# Reading a Binding Site: UPF0102 Protein A2Z21_08125 and a Helical Minibinder

## The target and its site

The target is UPF0102 protein A2Z21_08125, a bacterial protein; the sequence used here may be a single domain of it. The binder is a 94-residue minibinder built from helices. Both chains are numbered from the first residue shown.

Target sequence: MGKSLERGKRGEKQAADFLRGHGYQIIEENYRWRGGEIDLIARDGDFLVFVEVKARSSEAFGLPEEFVNAAKQHKLIRTAQRYLLQHPTELNVRFDVVALSGGTARLHQNAFSLEG

Starting design: SYREEIIVSRTIEALREVARRAVENDNTGPIILRLAQAVNETGKATAQSEEERAFAKKVREAARIVMAKFFEAGNTDPLEILAALEEALEELLQ

The predicted pose of the binder on its target:
Amino acid sequence: MGKSLERGKRGEKQAADFLRGHGYQIIEENYRWRGGEIDLIARDGDFLVFVEVKARSSEAFGLPEEFVNAAKQHKLIRTAQRYLLQHPTELNVRFDVVALSGGTARLHQNAFSLEG
Amino acid sequence: SYREEIIVSRTIEALREVARRAVENDNTGPIILRLAQAVNETGKATAQSEEERAFAKKVREAARIVMAKFFEAGNTDPLEILAALEEALEELLQ
Repeated sequence: MGKSLERGKRGEKQAADFLRGHGYQIIEENYRWRGGEIDLIARDGDFLVFVEVKARSSEAFGLPEEFVNAAKQHKLIRTAQRYLLQHPTELNVRFDVVALSGGTARLHQNAFSLEG
Repeated sequence: SYREEIIVSRTIEALREVARRAVENDNTGPIILRLAQAVNETGKATAQSEEERAFAKKVREAARIVMAKFFEAGNTDPLEILAALEEALEELLQ
């Protein structure tokens, strides 16, 4: 594995450990298909949570660290829809962001909504 | 049964509202998630007994089958999906 893939894998492991410390149950890591991917899928109480893991430099250009641009939101939504159709659930759905900065992490619950 | 008819009727009503808003807002990207959520929420809000919760599970599965077909086809048309859902759910009543 190259350095880039190992850094990404370490970041996702850090986020998963952080979420477990907040009471999340990690269900799946690196869920992917042709139309997109989701870094982490977890359960938080009555929510099935799709988690995007981001590095701190995402705050460039004045955007908040939890920001997920429209194109990325679209891919996350499509991939979450695929997951739900393959894994039926009664849980409500939520999209969270974990922002990593060095050895620390910050959790942003409900980072964007499914406004219809 | 009377309770099953209520569950189906309220589920269809919730699905109609999701479809209406998607058309009005021109926002069909999350349509499958929004429809699935409406089915889940309506089933939990309406089913009062274990038998009714089992029926609500049948409603969710029937809806899931329809939504899976539209997802695989890449068809996010809210009114076409709604029509197929109504037909499938009404079939559960006979």

What does the site offer? One target helix, running from I77 to L85, presents greasy side chains (I77, A80, L84, L85) interspersed with polar or charged ones (R78, Q81, R82). Strand residues W33, N92, V93 and F95 lie nearby. Loops complete the site, with P88, T89 and E90 in one stretch and L114 and E115 in another.

The starting design meets this surface mainly with its helices 2 and 3. On helix 2, L33 sits among the greasy residues, while N40 and K44 hydrogen-bond to the backbone of the T89–E90 loop. On helix 3, R60 forms a salt bridge with E90, and F71 covers W33 and part of the target helix.

Structures and outcomes alike are computed, not measured: every verdict on binding is a forecast that rests on a modelled score for the interface. Each variant below is compared with the current lead, which at first is the starting design.

## The greasy centre: helices 2 and 3

What happens when L33, on helix 2, becomes glycine, and N40, further along the same helix, becomes aspartate? The edits are L33G and N40D, made together.

Result: this variant is a far poorer predicted binder, and the current lead stays. In the lead, L33 rests against I77, A80, Q81, L84, F95 and L114, and its backbone hydrogen-bonds to Q81. N40 hydrogen-bonds to the backbone of T89 and lies against E90. The variant has no reliably modelled position, so no new contacts can be read. G33 has no side chain to fill the greasy pocket, which probably hurts, but D40 also puts a negative charge near E90, and the two effects cannot be separated.

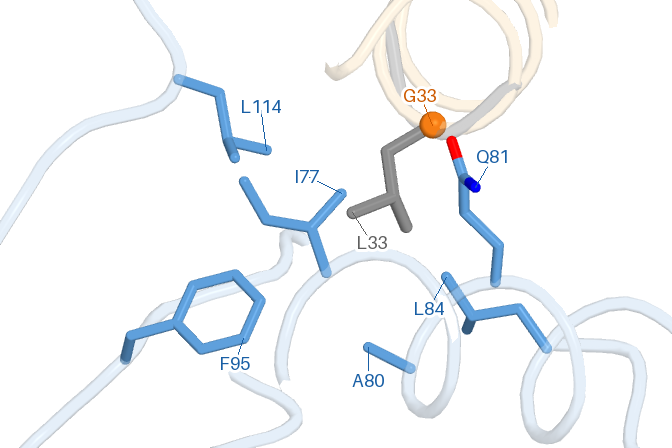
L33G laid onto the earlier design's pose, with the old side chain gray, the new one orange, and target residues I77, A80, Q81, L84, F95 and L114 blue. Each close-up shows one of several predicted models, with close polar atoms joined by dashes; the description keeps to bonds found in a majority of the models.

Now to helix 3. F71 is aromatic; methionine is also greasy, but flexible and without a ring. What does F71M do?

Result: the modelled interaction gets much weaker, and the edit is not carried forward. F71 lies against W33, Q81, R82 and L85. For M71 the model offers no trustworthy placement. Since methionine is still hydrophobic, the likely loss is the aromatic ring itself.

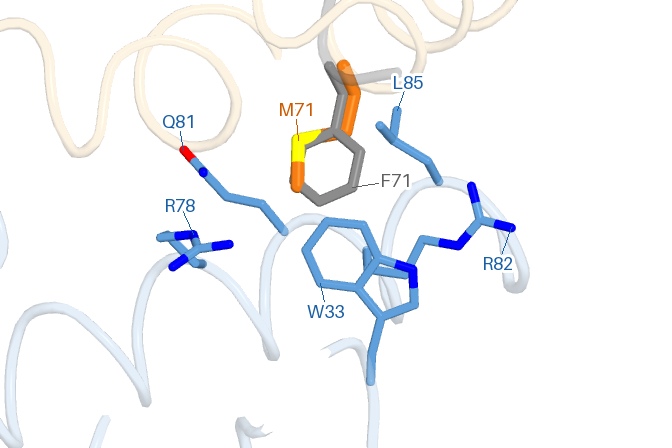
F71M, shown with target residues W33, R78, Q81, R82 and L85.

Back on helix 2, what if L33 becomes asparagine while its neighbour R34 becomes proline? The edits are L33N and R34P.

Result: again a far poorer predicted binder, so the current lead is unchanged. The lead's L33 has the broad greasy contacts already described, and R34 hydrogen-bonds to the backbone of L114 while resting against that residue. Neither replacement can be placed with confidence. A polar N33 in a greasy pocket and a proline within a helix are both plausible causes; this variant does not say which matters more.

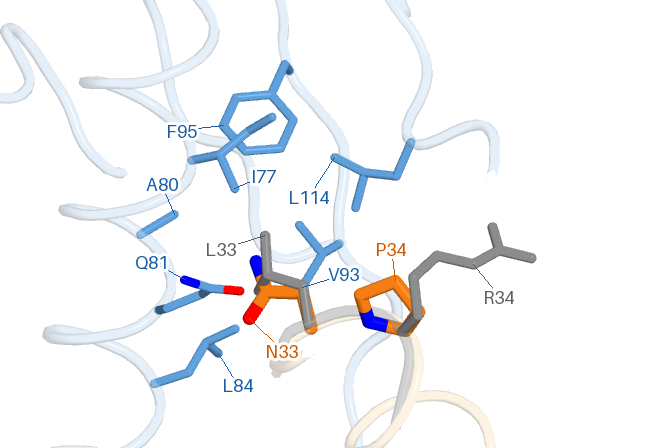
L33N and R34P laid onto the earlier design's pose, with target residues I77, A80, Q81, L84, V93, F95 and L114.

## The edge by L114, and the ring on helix 3

Does it matter which positive residue sits at position 34? Here R34K, on helix 2, is paired with A68S, a small polar replacement on helix 3.

Result: the prediction hardly moves, and the current lead stays. K34 still lies against L114 but no longer makes R34's hydrogen bond to that residue's backbone. Position 68 only grazes L85, before and after. The simplest inference is that the lost hydrogen bond counts for little, although a small compensating effect from A68S cannot be excluded.

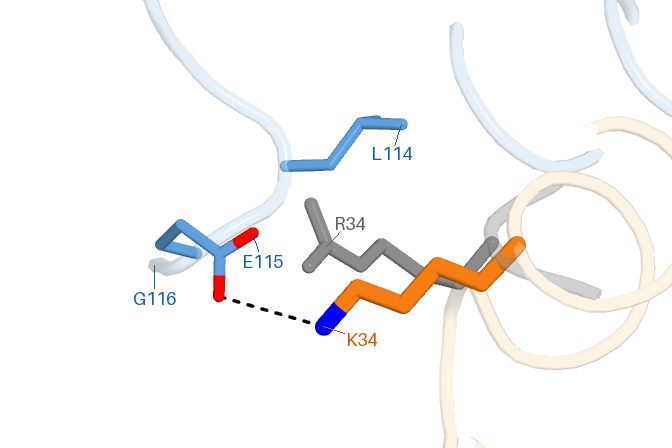
R34K, shown with target residues L114, E115 and G116.

What if F71 keeps its ring and gains a hydroxyl group? The edit is F71Y.

Result: about as good a predicted binder as the current lead, which therefore stays in place. Y71 keeps all of F71's contacts, with W33, Q81, R82 and L85, and adds a hydrogen bond to the backbone of R78. Elsewhere, the binder's E72 gains a salt bridge with the target's R82. The ring appears to be what this position needs, and the extra polar contacts bring no visible gain in the prediction.

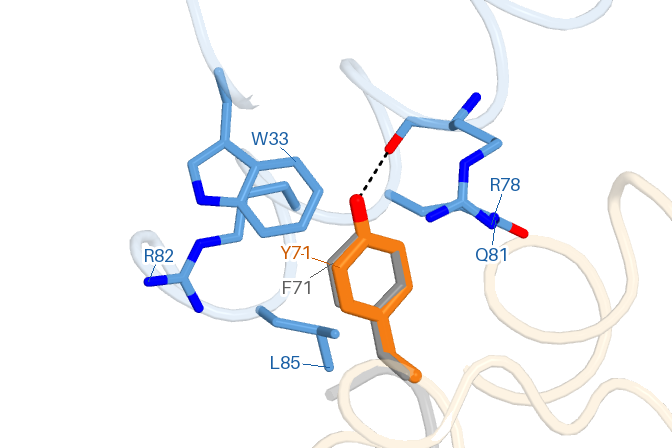
F71Y, shown with target residues W33, R78, Q81, R82 and L85.

## Along helix 2, from Q81 to N92

I32 sits near the start of helix 2, just before L33. How does the interface respond to a polar side chain there, as in I32N?

Result: the modelled interaction becomes far weaker, and the current lead is kept. I32 rests against Q81 and L85, and its backbone hydrogen-bonds to Q81. N32 has no dependable modelled position. Asparagine's polar side chain is a poor match for greasy L85, which is a likely part of the problem.

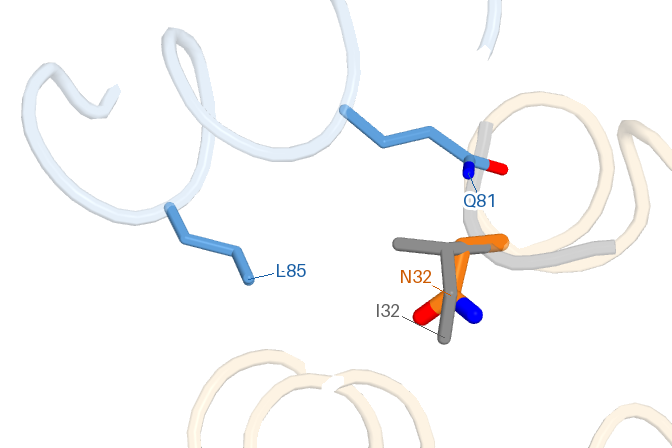
I32N, shown with target residues Q81 and L85.

Is a smaller polar residue any different at the same position? The edit is I32S.

Result: no, this too is a much poorer predicted binder, and the lead does not change. The contacts at stake are the same, with Q81 and L85, and S32 cannot be placed reliably either. Serine is both small and polar, so it offers L85 little greasy surface. Together the two variants suggest that position 32 needs a hydrophobic side chain.

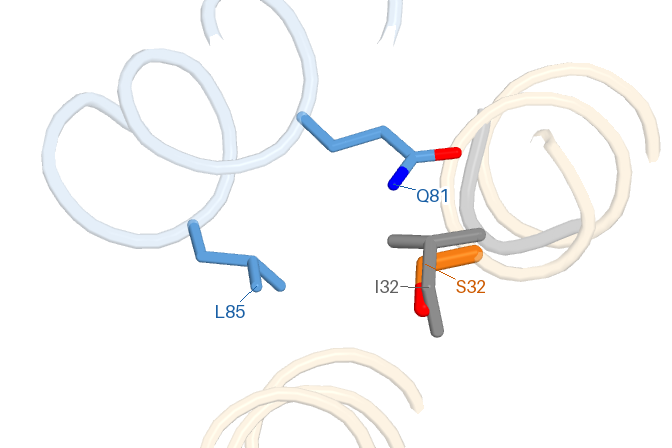
I32S, shown with target residues Q81 and L85.

Further along helix 2, Q37 is polar and uncharged. What does a negative charge of similar size do there, as in Q37E?

Result: this is a better predicted binder, and it becomes the current lead. Q37 has no steady contact with the target, whereas E37 lies against N92. Elsewhere, the backbone of G29 gains a hydrogen bond to Q81, while L33 loses its contact with L84. The new contact with polar N92 may help, but the modest changes do not fully account for the improvement.

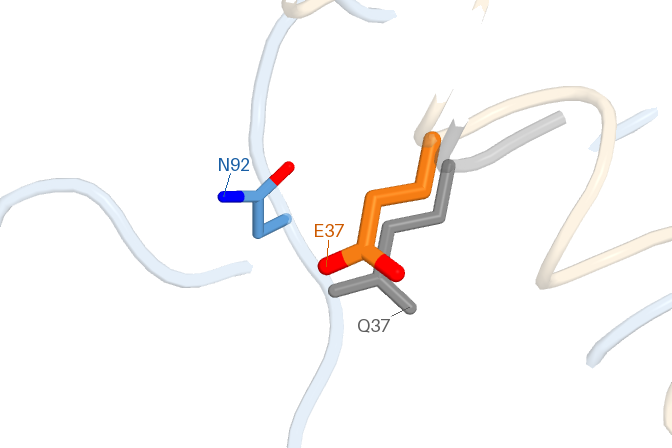
Q37E, shown with target residue N92.

## Around L85 and F95

The current lead now carries Q37E. On helix 3, M67 and leucine are both greasy and similar in size. Does M67L make a difference?

Result: a large one, for the worse; the variant is a far poorer predicted binder and is set aside. The contacts do not explain this. Residue 67 only skims L85 in either form, and L33 even regains its contact with L84. The cause may lie within the binder, but nothing here shows it.

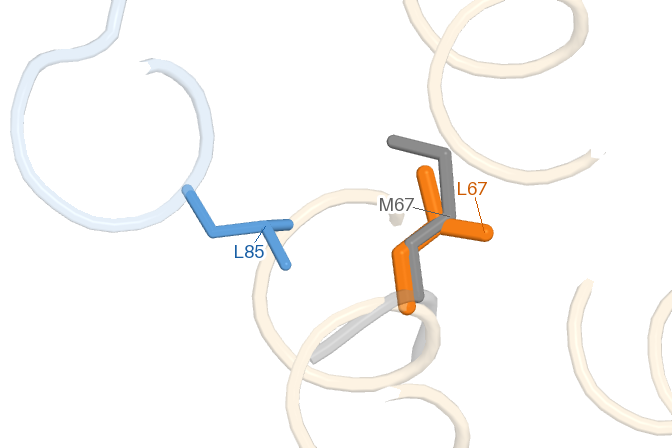
M67L, shown with target residue L85.

At position 33, what if the greasy side chain stays the same size but branches closer to the backbone? The edit is L33I.

Result: the modelled interaction gets stronger, and L33I joins Q37E in the current lead. L33 touches A80, Q81, V93, F95 and L114; I33 keeps all of these but A80, along with the backbone hydrogen bond to Q81. Nearby, the backbone of I31 gains a hydrogen bond to Q81, and the side chain of E37 gains one to the backbone of V93. These additional hydrogen bonds may well contribute to the improvement.

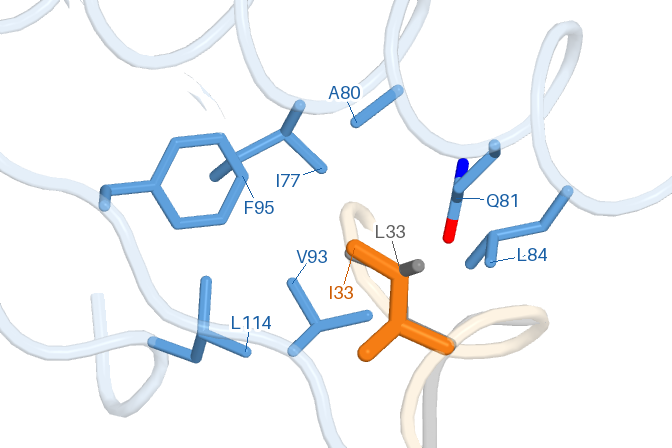
L33I, shown with target residues I77, A80, Q81, L84, V93, F95 and L114.

R64, on helix 3, is long and positively charged. Can a purely greasy side chain stand in for it, as in R64I?

Result: not according to the model, which rates this variant a far poorer binder; the current lead holds. R64 hydrogen-bonds to the backbone of L85 and rests against the same residue. I64 has no confident position. Isoleucine's side chain cannot form that hydrogen bond, which is a reasonable explanation for the drop.

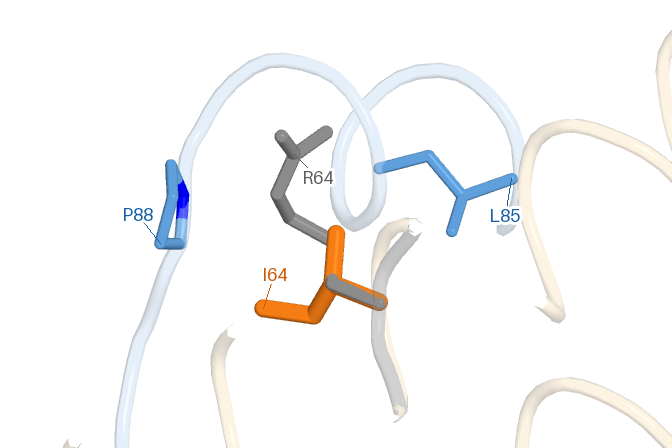
R64I laid onto the earlier design's pose, with target residues L85 and P88.

Would a differently shaped greasy residue do better there? The edit is R64L.

Result: the predicted interaction is again much weaker, and the lead is unchanged. Leucine, like isoleucine, could lie against L85 but has no side-chain group to hydrogen-bond to its backbone, and the model again finds no reliable placement. With two greasy shapes faring alike, the polar end of R64 looks important.

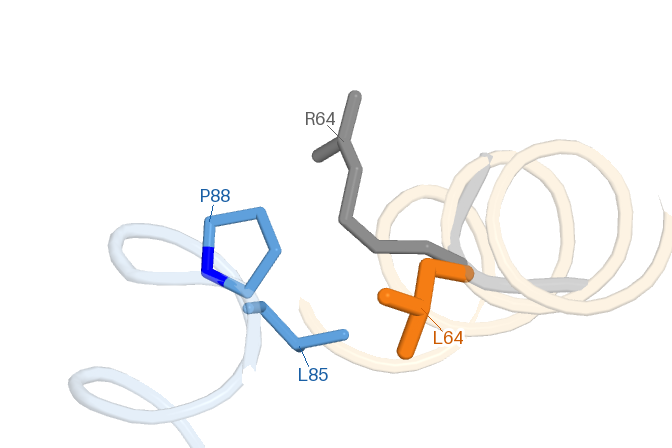
R64L laid onto the earlier design's pose, with target residues L85 and P88.

## Beyond the contact surface, and at its edge

Can residues that never touch the target matter? A56V, on helix 3, enlarges a small greasy residue, and L79E, on helix 4, replaces a greasy one with a negative charge. They are made together.

Result: a better predicted binder, and both edits enter the current lead. Neither position has a steady contact with the target before or after, so the interface does not explain the gain. An indirect effect through the binder's own fold is possible, and the two edits cannot be credited separately.

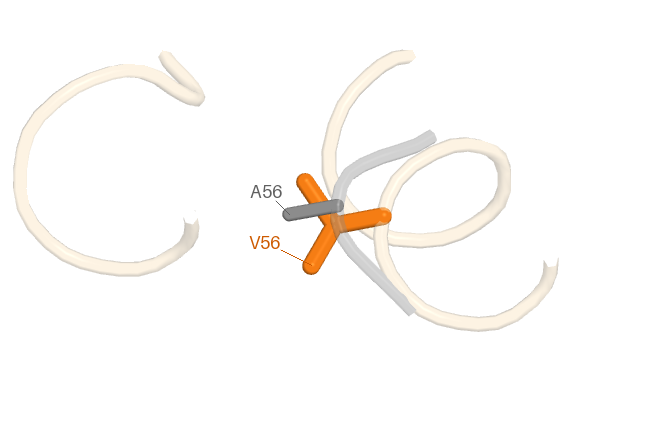
A56V, where no target residue is close enough to be drawn.

In the current lead, R34 still carries a positive charge. What does R34M, greasy and uncharged, do at this place on helix 2?

Result: almost nothing to the prediction, so the lead stays as it is. R34 lies against L114 and forms a salt bridge with E115; M34 has no steady contact with the target. Losing a salt bridge without a visible penalty suggests that this one contributes little to the modelled interaction.

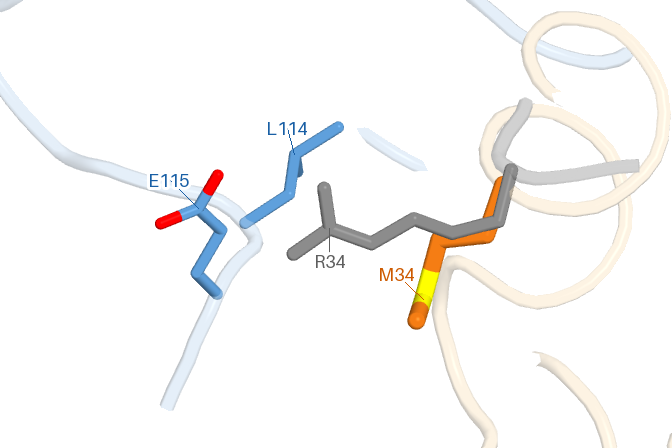
R34M, shown with target residues L114 and E115.

What if N27, in the loop before helix 2, becomes the smaller S27, while I33 is trimmed to valine? The edits are N27S and I33V.

Result: a far poorer predicted binder, and neither edit is kept. N27 hydrogen-bonds to the backbone of L114, but S27 merely brushes E115. V33 keeps the backbone hydrogen bond to Q81 and the contacts with Q81, L84, V93 and L114, yet loses F95. Either loss could matter, and the pair does not reveal their shares.

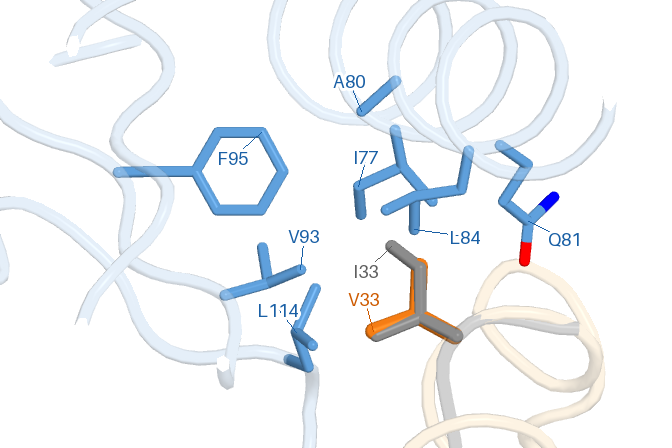
I33V, shown with target residues I77, A80, Q81, L84, V93, F95 and L114.

And if R34 becomes a branched greasy residue instead, as in R34I?

Result: the variant is predicted to bind about as well as the current lead, which remains in place. As with M34, the contact with L114 and the salt bridge with E115 disappear, and I34 makes no steady contact of its own. The model again appears tolerant here.

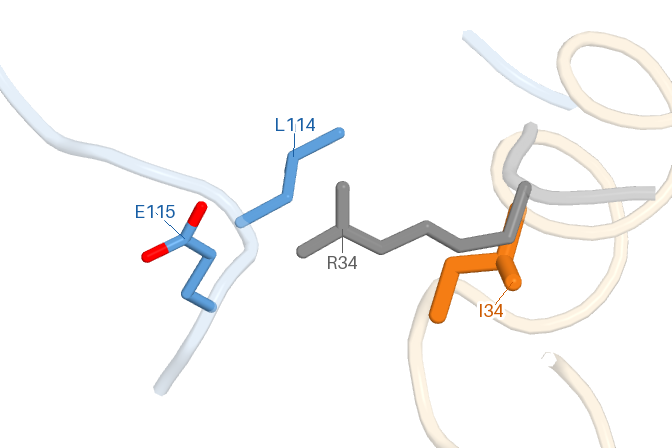
R34I, shown with target residues L114 and E115.

The overall best is therefore the variant that brought in A56V and L79E on top of Q37E and L33I. It is a far better predicted binder than the starting design.

Best design: SYREEIIVSRTIEALREVARRAVENDNTGPIIIRLAEAVNETGKATAQSEEERAFVKKVREAARIVMAKFFEAGNTDPEEILAALEEALEELLQ

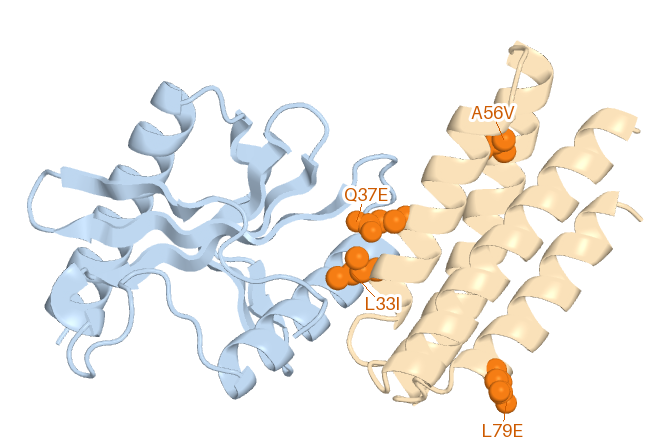
The whole final complex, with the target pale blue, the binder pale orange, and the side chains that differ from the start as orange spheres.

## What this target wants from a binder

The predictions favor a greasy centre on helix 2. Position 32 wants a hydrophobic side chain against L85, since both polar replacements fare far worse. Position 33 does best with isoleucine, set among Q81, L84, V93, F95 and L114. Glycine, asparagine and valine there all appear in much poorer variants, but each came with a second edit, so their own shares remain uncertain. Around these positions, the backbones of G29, I31, I32 and I33 hydrogen-bond to Q81.

On helix 3, position 71 wants an aromatic ring against W33, Q81, R82 and L85: phenylalanine and tyrosine serve about equally, and methionine does not. Position 64 favors arginine, which can both touch L85 and hydrogen-bond to its backbone; greasy substitutes are best avoided. M67 is also best left alone, although its contacts do not say why.

Glutamate at position 37 is favored near N92 and V93. N27 and N40 make hydrogen bonds to the target's loops that seem worth keeping, though neither was tested alone. K44 and R60 bring positive charge to E90, a sensible match that no variant tests. Position 34 is forgiving: lysine, methionine and isoleucine all leave the prediction about level, while proline was seen only in a much poorer pair. Finally, A56V and L79E are a reminder that residues away from the interface can shift a prediction, even when the contacts cannot say how.